The target is an HTH marR-type domain-containing protein, possibly just one domain of it.

Target sequence: MSLSSLNTHLGYWLRYVSNHVSHAFAQKVEARGVTVAEWVVLRDLFDVEAIGPSRLSERLGLTRGAITKLADRLLVKGLIVRTANPDDARAHSLSLTEAGRALVPDLAADADANDAAFFGHLTADERAQIEGLLKGIVARRKLKAVPVD

Starting minibinder sequence: RPPVIVEFEARDPEGLAEYERYARTIREIAEEDPRFRATTYRDGGYDKVVARNRNGDALTRLELPR

Folding the sequences together gives this model.
């Protein structure tokens, strides 16, 4: 039996669509002055008052080095602050500035618009079916969050 | 938007390394995105690095005591 063509696998088409969705999203967020990786950090910080880099690393599935680099970039962009913990000189927390907190809703709207651009033509039934099938795979395989980049 | 000022103790090797890391990060961002411009200048014995977005607002300013 001959080898299967790559385009006969659902994984091929999932990756193809995912790559285009991601690329279009990256263009939208980069127009606002941040990378997609930076957006992921900002979005996570929006849900908390402050968080340490180790905890953020665990939540996002990124290395401490990657978190440090992203934090440095966001700090110099004026979107986060780093605050030393007076009780533990090695403990620092990250939190959004006013500018960072103001930017997150705009980036979230870009995410909504991007989703609509690619999937807005689907009927409610088609969207529910696709979402259910994908979430079913996530649950069955016990997949964990994967960093965007 | 007001500038972010990061201060450090120059006699501390980790503080100097941190300053250089941030200064490099600012320059890298400005090289990647033309909407940001990085300027390095000397003011009263300090090296200062300032990145600005397209509307001229400073994003950060670093000072290196001599």
């Amino acid at each position: 039996m001959s080898l299967s063509s790559l385009n006969t696998h659902l994984g091929y088409w999932l990756r193809y669509v995912s790559n285009h969705v991601s690329h279009a999203f990256a263009q939208k967020v980069e127009a606002r002055g941040v990378t997609v990786a930076e957006w992921v950090v900002l979005r996570d910080l929006f849900d908390v008052e402050a968080i340490g880099p180790s905890r953020l690393s665990e939540r996002l599935g990124l290395t401490r080095g990657a978190i440090t680099k992203l934090a440095d970039r966001l700090l110099v962009k004026g979107l986060i602050v780093r605050t030393a913990n007076p009780d533990d000189a090695r403990a620092h927390s990250l939190s959004l500035t006013e500018a960072g907190r103001a930017l997150v809703p705009d980036l979230a709207a870009d995410a909504d618009a991007n989703d609509a651009a690619f999937f807005g033509h689907l009927t409610a039934d088609e969207r529910a079916q696709i979402e259910g099938l994908l979430k079913g795979i996530v649950a069955r395989r016990k997949l964990k969050a994967v960093p965007v980049d | 938007r007001p500038p972010v000022i990061v201060e450090f103790e120059a006699r501390d090797p980790e503080g100097l390394a941190e300053y250089e890391r941030y200064a490099r990060t600012i320059r890298e961002i400005a090289e990647e995105d033309p909407r940001f411009r990085a300027t390095t200048y000397r003011d009263g014995g300090y090296d200062k690095v300032v990145a600005r977005n397209r509307n001229g607002d400073a994003l950060t300013r670093l000072e290196l005591p001599r």

All structures here are computer models, and all binding effects are predicted from their interfaces rather than measured.

## Variant 1: position 32

The mutation is E to L at position 32, where the glutamate in the binder's first helix forms a salt bridge with the target's R73. It is predicted to be deleterious and is dropped. The variant cannot be placed reliably on the target, probably because leucine offers the arginine no opposite charge.

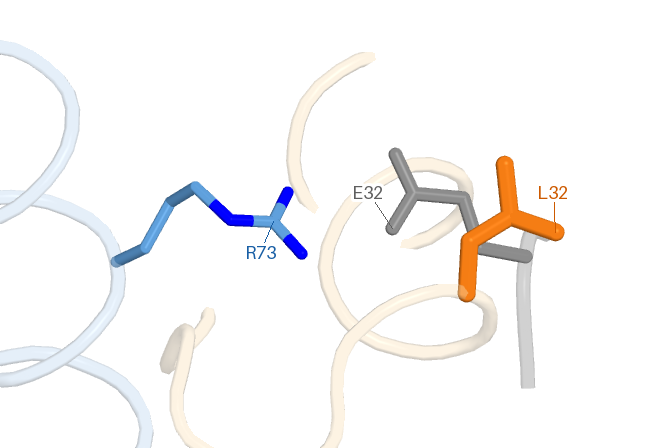
E to L at position 32, overlaid on the earlier pose near R73, with the old side chain gray, the new one orange and target residues blue. These views use one predicted model apiece and draw its polar contacts as dashes; some don't hold up in repeat predictions, and the text doesn't count them.

## Variant 2: positions 6, 21 and 22

This variant combines V to L at position 6, R to A at position 21 and Y to L at position 22. V6 grazes the target's L75. R21 forms a salt bridge with the target's D72, near the like-charged R82. Y22 rests against the target's D72, L75 and V76 and hydrogen-bonds to R82. The predicted effect is neutral, and nothing is carried forward. The binding geometry becomes uncertain, so this tie is weak evidence that those contacts are dispensable.

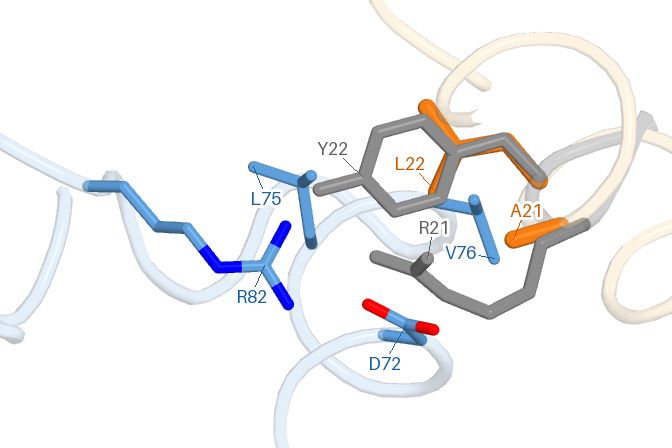
Y to L at position 22 and R to A at position 21, with target D72, L75, V76 and R82.

## Variant 3: position 31

E to R at position 31 reverses the charge of a helix residue with no stable target contact. The mutation is predicted to be neutral and is not kept. Arginine finds no partner either, which likely explains the indifference.

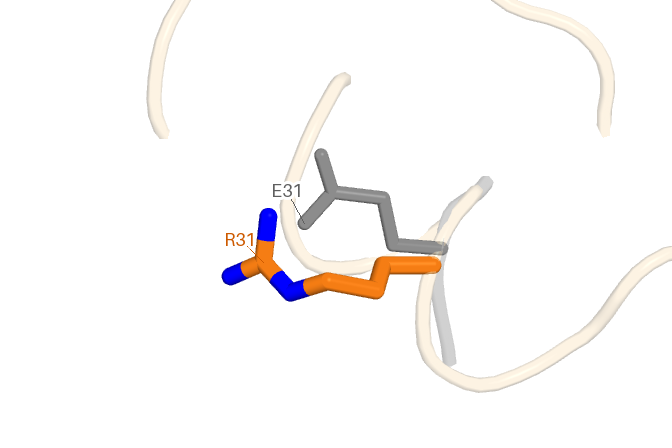
E to R at position 31, with no target residue close enough to show.

## Variant 4: position 29

I to Q at position 29 replaces a helix residue lying against the target's R73 and K77. The variant scores below the starting design and has no dependable pose. Both target side chains have long hydrocarbon stems, which plausibly suit isoleucine better than a polar amide.

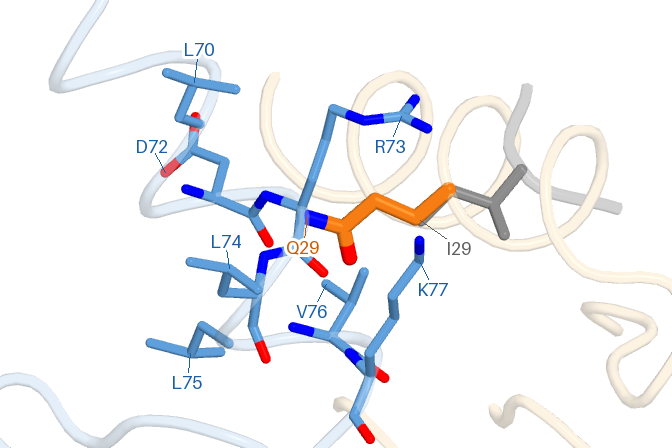
I to Q at position 29, overlaid on the earlier pose beside target R73, V76 and K77.

## Variant 5: positions 4 and 22

V to F at position 4 accompanies Y to L at position 22. V4, in the first strand, brushes the target's G78, while Y22 touches D72, L75 and V76 and hydrogen-bonds to R82. The pair is computed to be favorable and becomes the best design so far.

L22 keeps the packing without the hydrogen bond, F4 has no lasting contact, and the binder's F36 gains contact with the target's K77. A smaller residue at 22 may let the surfaces settle together, but neither mutation is tested alone.

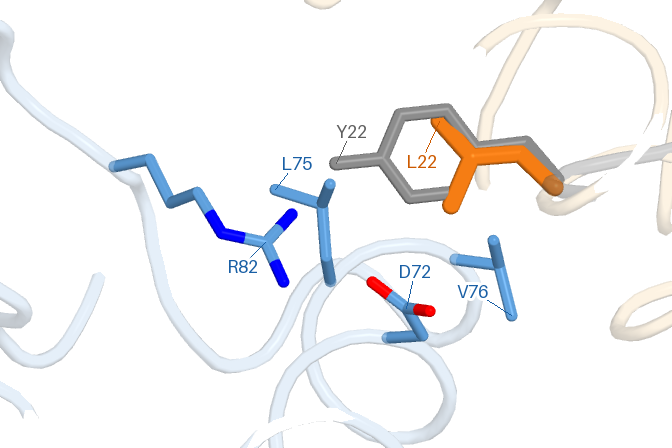
Y to L at position 22, with target D72, L75, V76 and R82.

## Variant 6: position 51

A to R at position 51 changes a third-strand residue with no persistent target contact. The variant scores level with the best design so far, which stays. R51 finds no steady partner, the pose shifts, and the binder's T60 loses its packing against the target's V76.

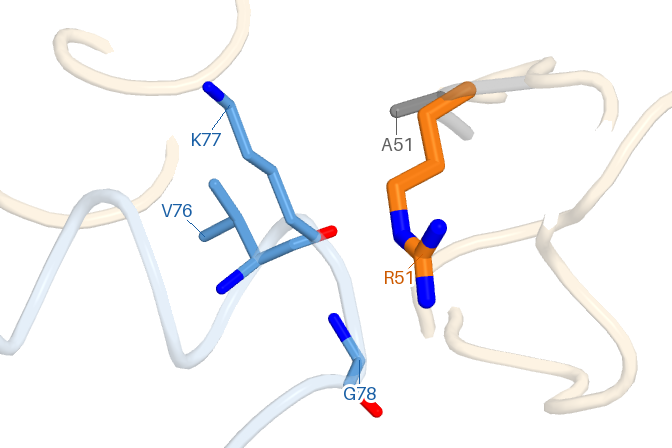
A to R at position 51, near target V76, K77 and G78.

## Variant 7: positions 8, 32 and 36

The mutations are F to W at position 8, E to R at position 32 and F to Y at position 36. F8 has no regular target contact, E32 pairs with the target's R73, and F36 lies against its G33 and K77. Together they are expected to hurt badly, and no reliable pose emerges. Repulsion between R32 and the target's R73 is a plausible contributor.

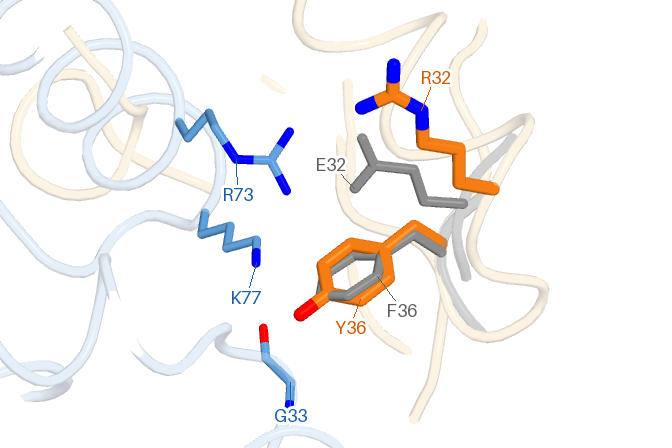
F to Y at position 36 and E to R at position 32, overlaid on the earlier pose with target G33, R73 and K77.

## Variant 8: position 33

D to W at position 33 alters a binder loop residue without stable target contacts. The predicted effect is strongly negative, and the placement becomes uncertain. The contacts do not explain this, though aspartate may help shape the loop, or tryptophan may be too bulky.

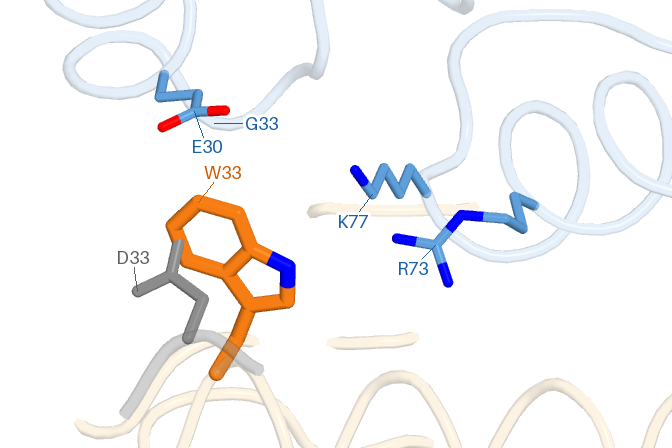
D to W at position 33, near target E30, G33, R73 and K77.

## Variant 9: position 29

I to Q at position 29 returns, now alongside F4 and L22, with I29 still against the target's R73 and K77. It scores far below the best design so far. The pose is again unreliable, reinforcing the inference that this spot prefers a nonpolar side chain.

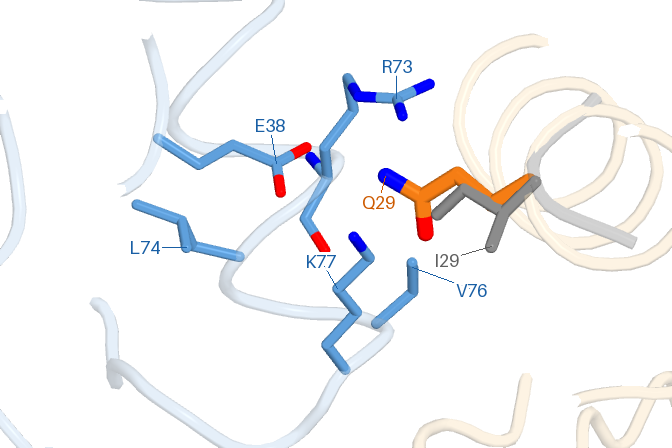
I to Q at position 29, overlaid on the earlier pose with target R73, V76 and K77.

## Variant 10: positions 6, 8 and 21

This variant makes V to R at position 6, F to Y at position 8 and R to M at position 21. V6 now touches the target's L75, F8 has no steady partner, and R21 pairs with the target's D72. The set is predicted to be highly deleterious, leaving the docking unresolved. A charge beside L75 or the missing salt bridge could contribute, although variant 2 removes that bridge with no net predicted cost.

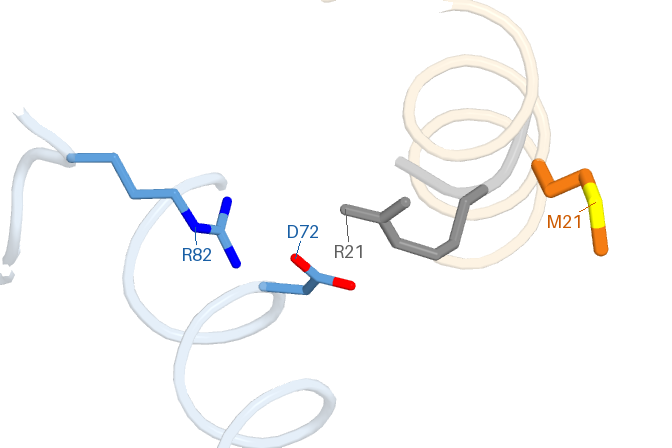
R to M at position 21, overlaid on the earlier pose with target D72 and R82.

## Variant 11: positions 25, 29 and 59

T to A at position 25 joins I to L at position 29 and L to V at position 59. On the target, T25 contacts D72, R73 and V76, I29 contacts R73 and K77, and L59 skims V76 and K77. The result is computed to be very unfavorable, with no trustworthy pose. All the replacements are nonpolar, so lost volume or altered shape may be responsible.

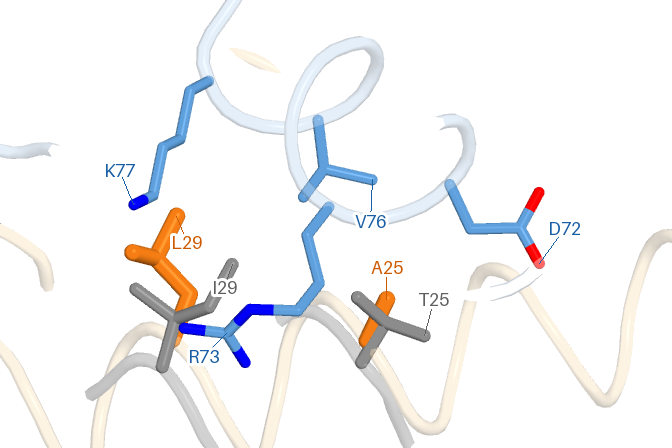
T to A at position 25 and I to L at position 29, with target D72, R73, V76 and K77.

## Variant 12: positions 11, 29 and 33

The mutations are R to Y at position 11, I to N at position 29 and D to N at position 33. Only I29 has steady contacts, with the target's R73 and K77. The variant scores far below the best design so far and lacks a clear placement. This fits the trouble with an amide at 29, though the loop mutations may also matter.

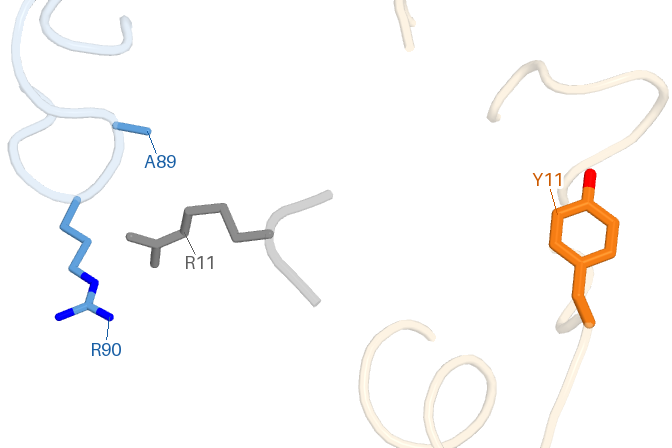
R to Y at position 11, overlaid on the earlier pose near target A89 and R90.

## Variant 13: positions 21, 29 and 54

R to K at position 21 comes with I to N at position 29 and R to F at position 54. R21 pairs with the target's D72, I29 meets its R73 and K77, and the loop residue R54 hydrogen-bonds to its A31 backbone. The predicted effect is strongly negative, and the pose is doubtful. Lysine preserves the charge, so suspicion falls more on the polar N29 or on F54, whose side chain cannot donate that bond.

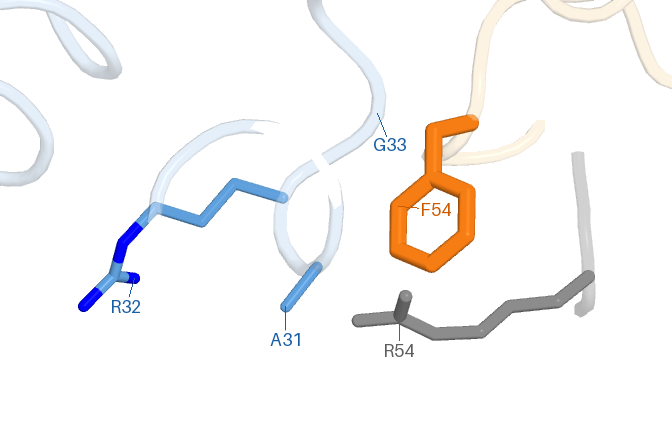
R to F at position 54, overlaid on the earlier pose with target A31, R32 and G33.

## Variant 14: positions 25 and 32

T to F at position 25 is paired with E to D at position 32. T25 sits against the target's D72, R73 and V76, and E32 forms the salt bridge to R73. The combination is expected to hurt considerably, and no convincing pose remains. Phenylalanine may crowd the helix contact, or aspartate may fall short of R73.

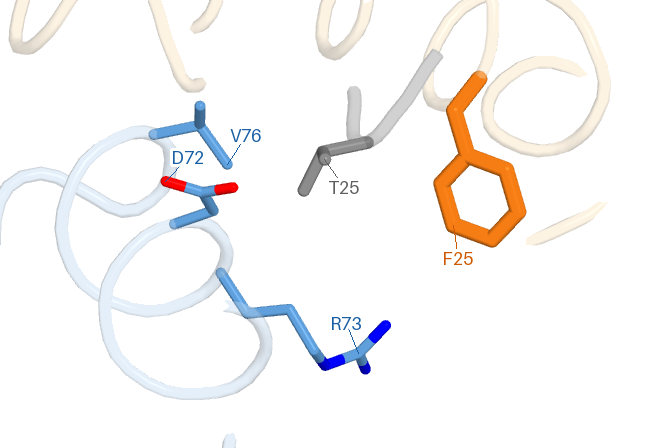
T to F at position 25, overlaid on the earlier pose with target D72, R73 and V76.

## Variant 15: position 35

R to L at position 35 replaces a loop arginine that hydrogen-bonds to the backbone of the target's E30 and A31 and leans on A31. The mutation is predicted to be highly beneficial and joins F4 and L22 in the best design so far.

L35 itself makes no steady contact, and the binder's F36 loses the target's G33. However, I5 now meets the target's G78 and T97, and T60 hydrogen-bonds to its L75 backbone. Releasing the arginine's hold may let the binder's strands seat better.

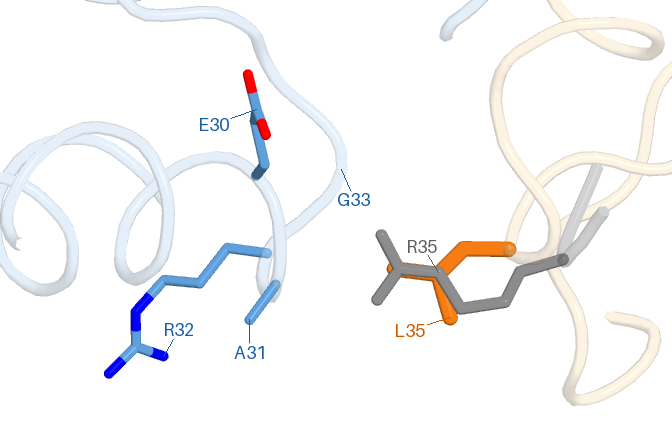
R to L at position 35, with target E30, A31, R32 and G33.

## Variant 16: position 59

L to R at position 59 changes a fourth-strand residue resting on the target's K77. It is computed to be very unfavorable and is discarded. R59 holds no contact, I5 loses the target's G78 and T97, and F36 loses K77. A positive charge beside that lysine probably pushes the sheet away.

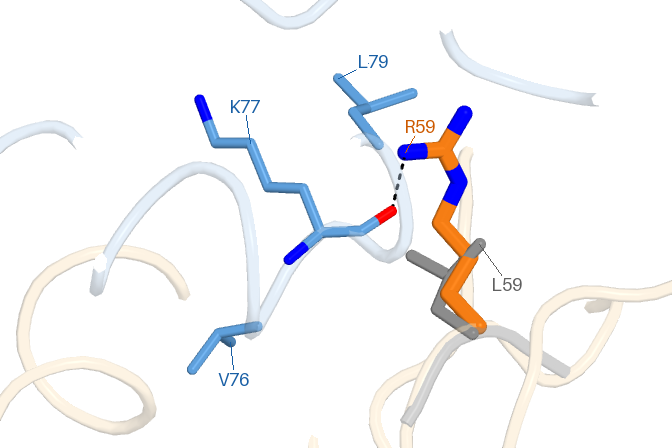
L to R at position 59, with target V76, K77 and L79.

## Variant 17: positions 4, 51 and 60

F to V at position 4 restores the starting residue, alongside A to L at position 51 and T to A at position 60. F4 has no stable contact, A51 grazes the target's V76, and T60 touches V76 and hydrogen-bonds to the L75 and V76 backbone. The variant scores above the best design so far and replaces it.

V4 now nestles against the target's L75, G78 and V81, L51 covers V76 and K77, and A60 still touches V76. F36 regains the target's G33, while I5 and V6 lose their contacts. Better nonpolar packing may outweigh the lost hydrogen bonds, but no single mutation can be credited.

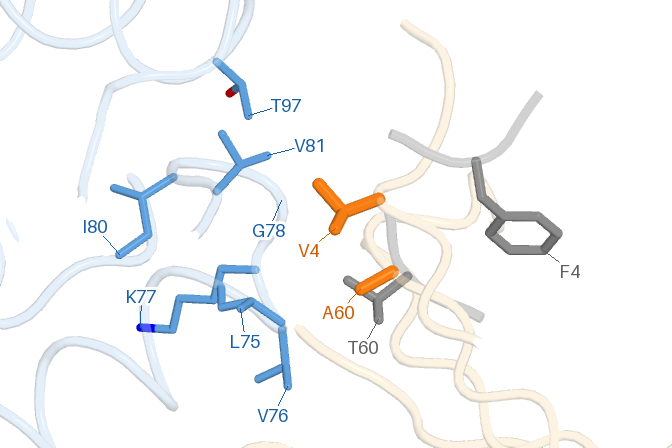
T to A at position 60 and F to V at position 4, with target L75, V76, G78 and V81.

## Variant 18: positions 4, 22 and 36

The mutations are V to F at position 4, L to I at position 22 and F to L at position 36. On the target, V4 contacts L75, G78 and V81, L22 contacts D72 and V76, and F36 contacts G33 and K77. The set is predicted to be strongly deleterious and is not kept.

F4 touches L75 and V76 instead, I22 retains only D72, and L36 has no steady contact. Although I29 gains V76, L51 loses V76 and K77, and L35 loses a contact it had acquired with the target's A31. Poorer shape matching is the likely cause.

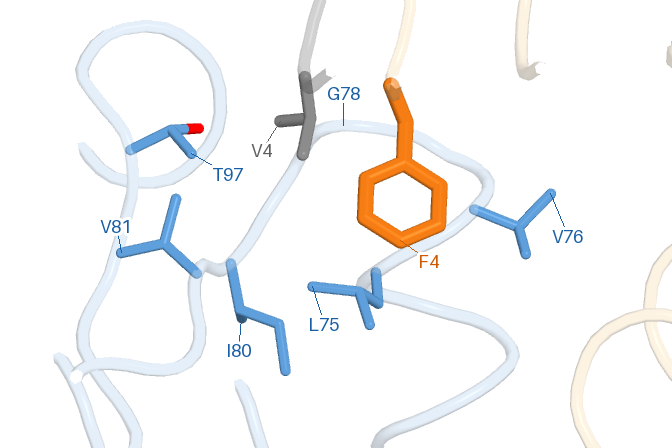
V to F at position 4, with target L75, V76, G78 and V81.

## The best design

Variant 17 is the overall best, scoring far above the start with a confidently modelled interface. It differs from the start by Y to L at position 22, R to L at position 35, A to L at position 51 and T to A at position 60.

Final sequence: RPPVIVEFEARDPEGLAEYERLARTIREIAEEDPLFRATTYRDGGYDKVVLRNRNGDALARLELPR

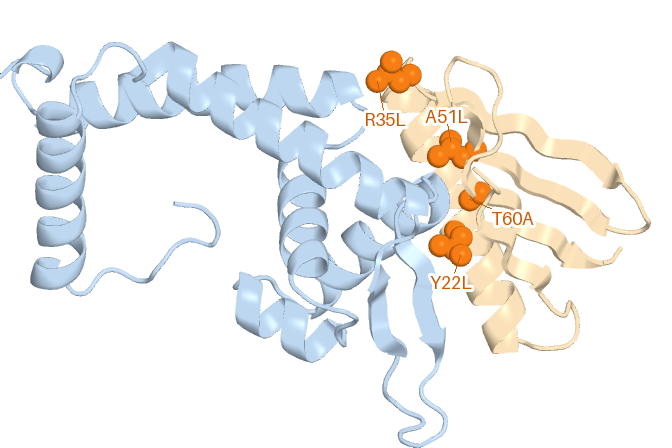
The final complex, with the target pale blue, the binder pale orange and side chains that differ from the start as orange spheres.

## What this target wants

The predictions favor nonpolar cover over the target's V76 and the stem of K77. The binder's L22, I26, L51 and A60 surround V76, while I29, F36, L51 and L59 meet K77. V4 fits beside the target's L75, G78 and V81, and a compact T25 lies against D72 and R73. Charged partners complete the modelled interface, with E32 pairing with the target's R73 and, less clearly needed, R21 with its D72.

The predictions also prefer leucine to arginine at binder position 35, suggesting that a hydrogen bond is not always worth keeping. They disfavor a polar amide at 29, loss of the glutamate at 32, arginine at 59 and tryptophan at 33. Size changes at 25 and substitutions at 36 also look risky, though that evidence comes only from combined mutations.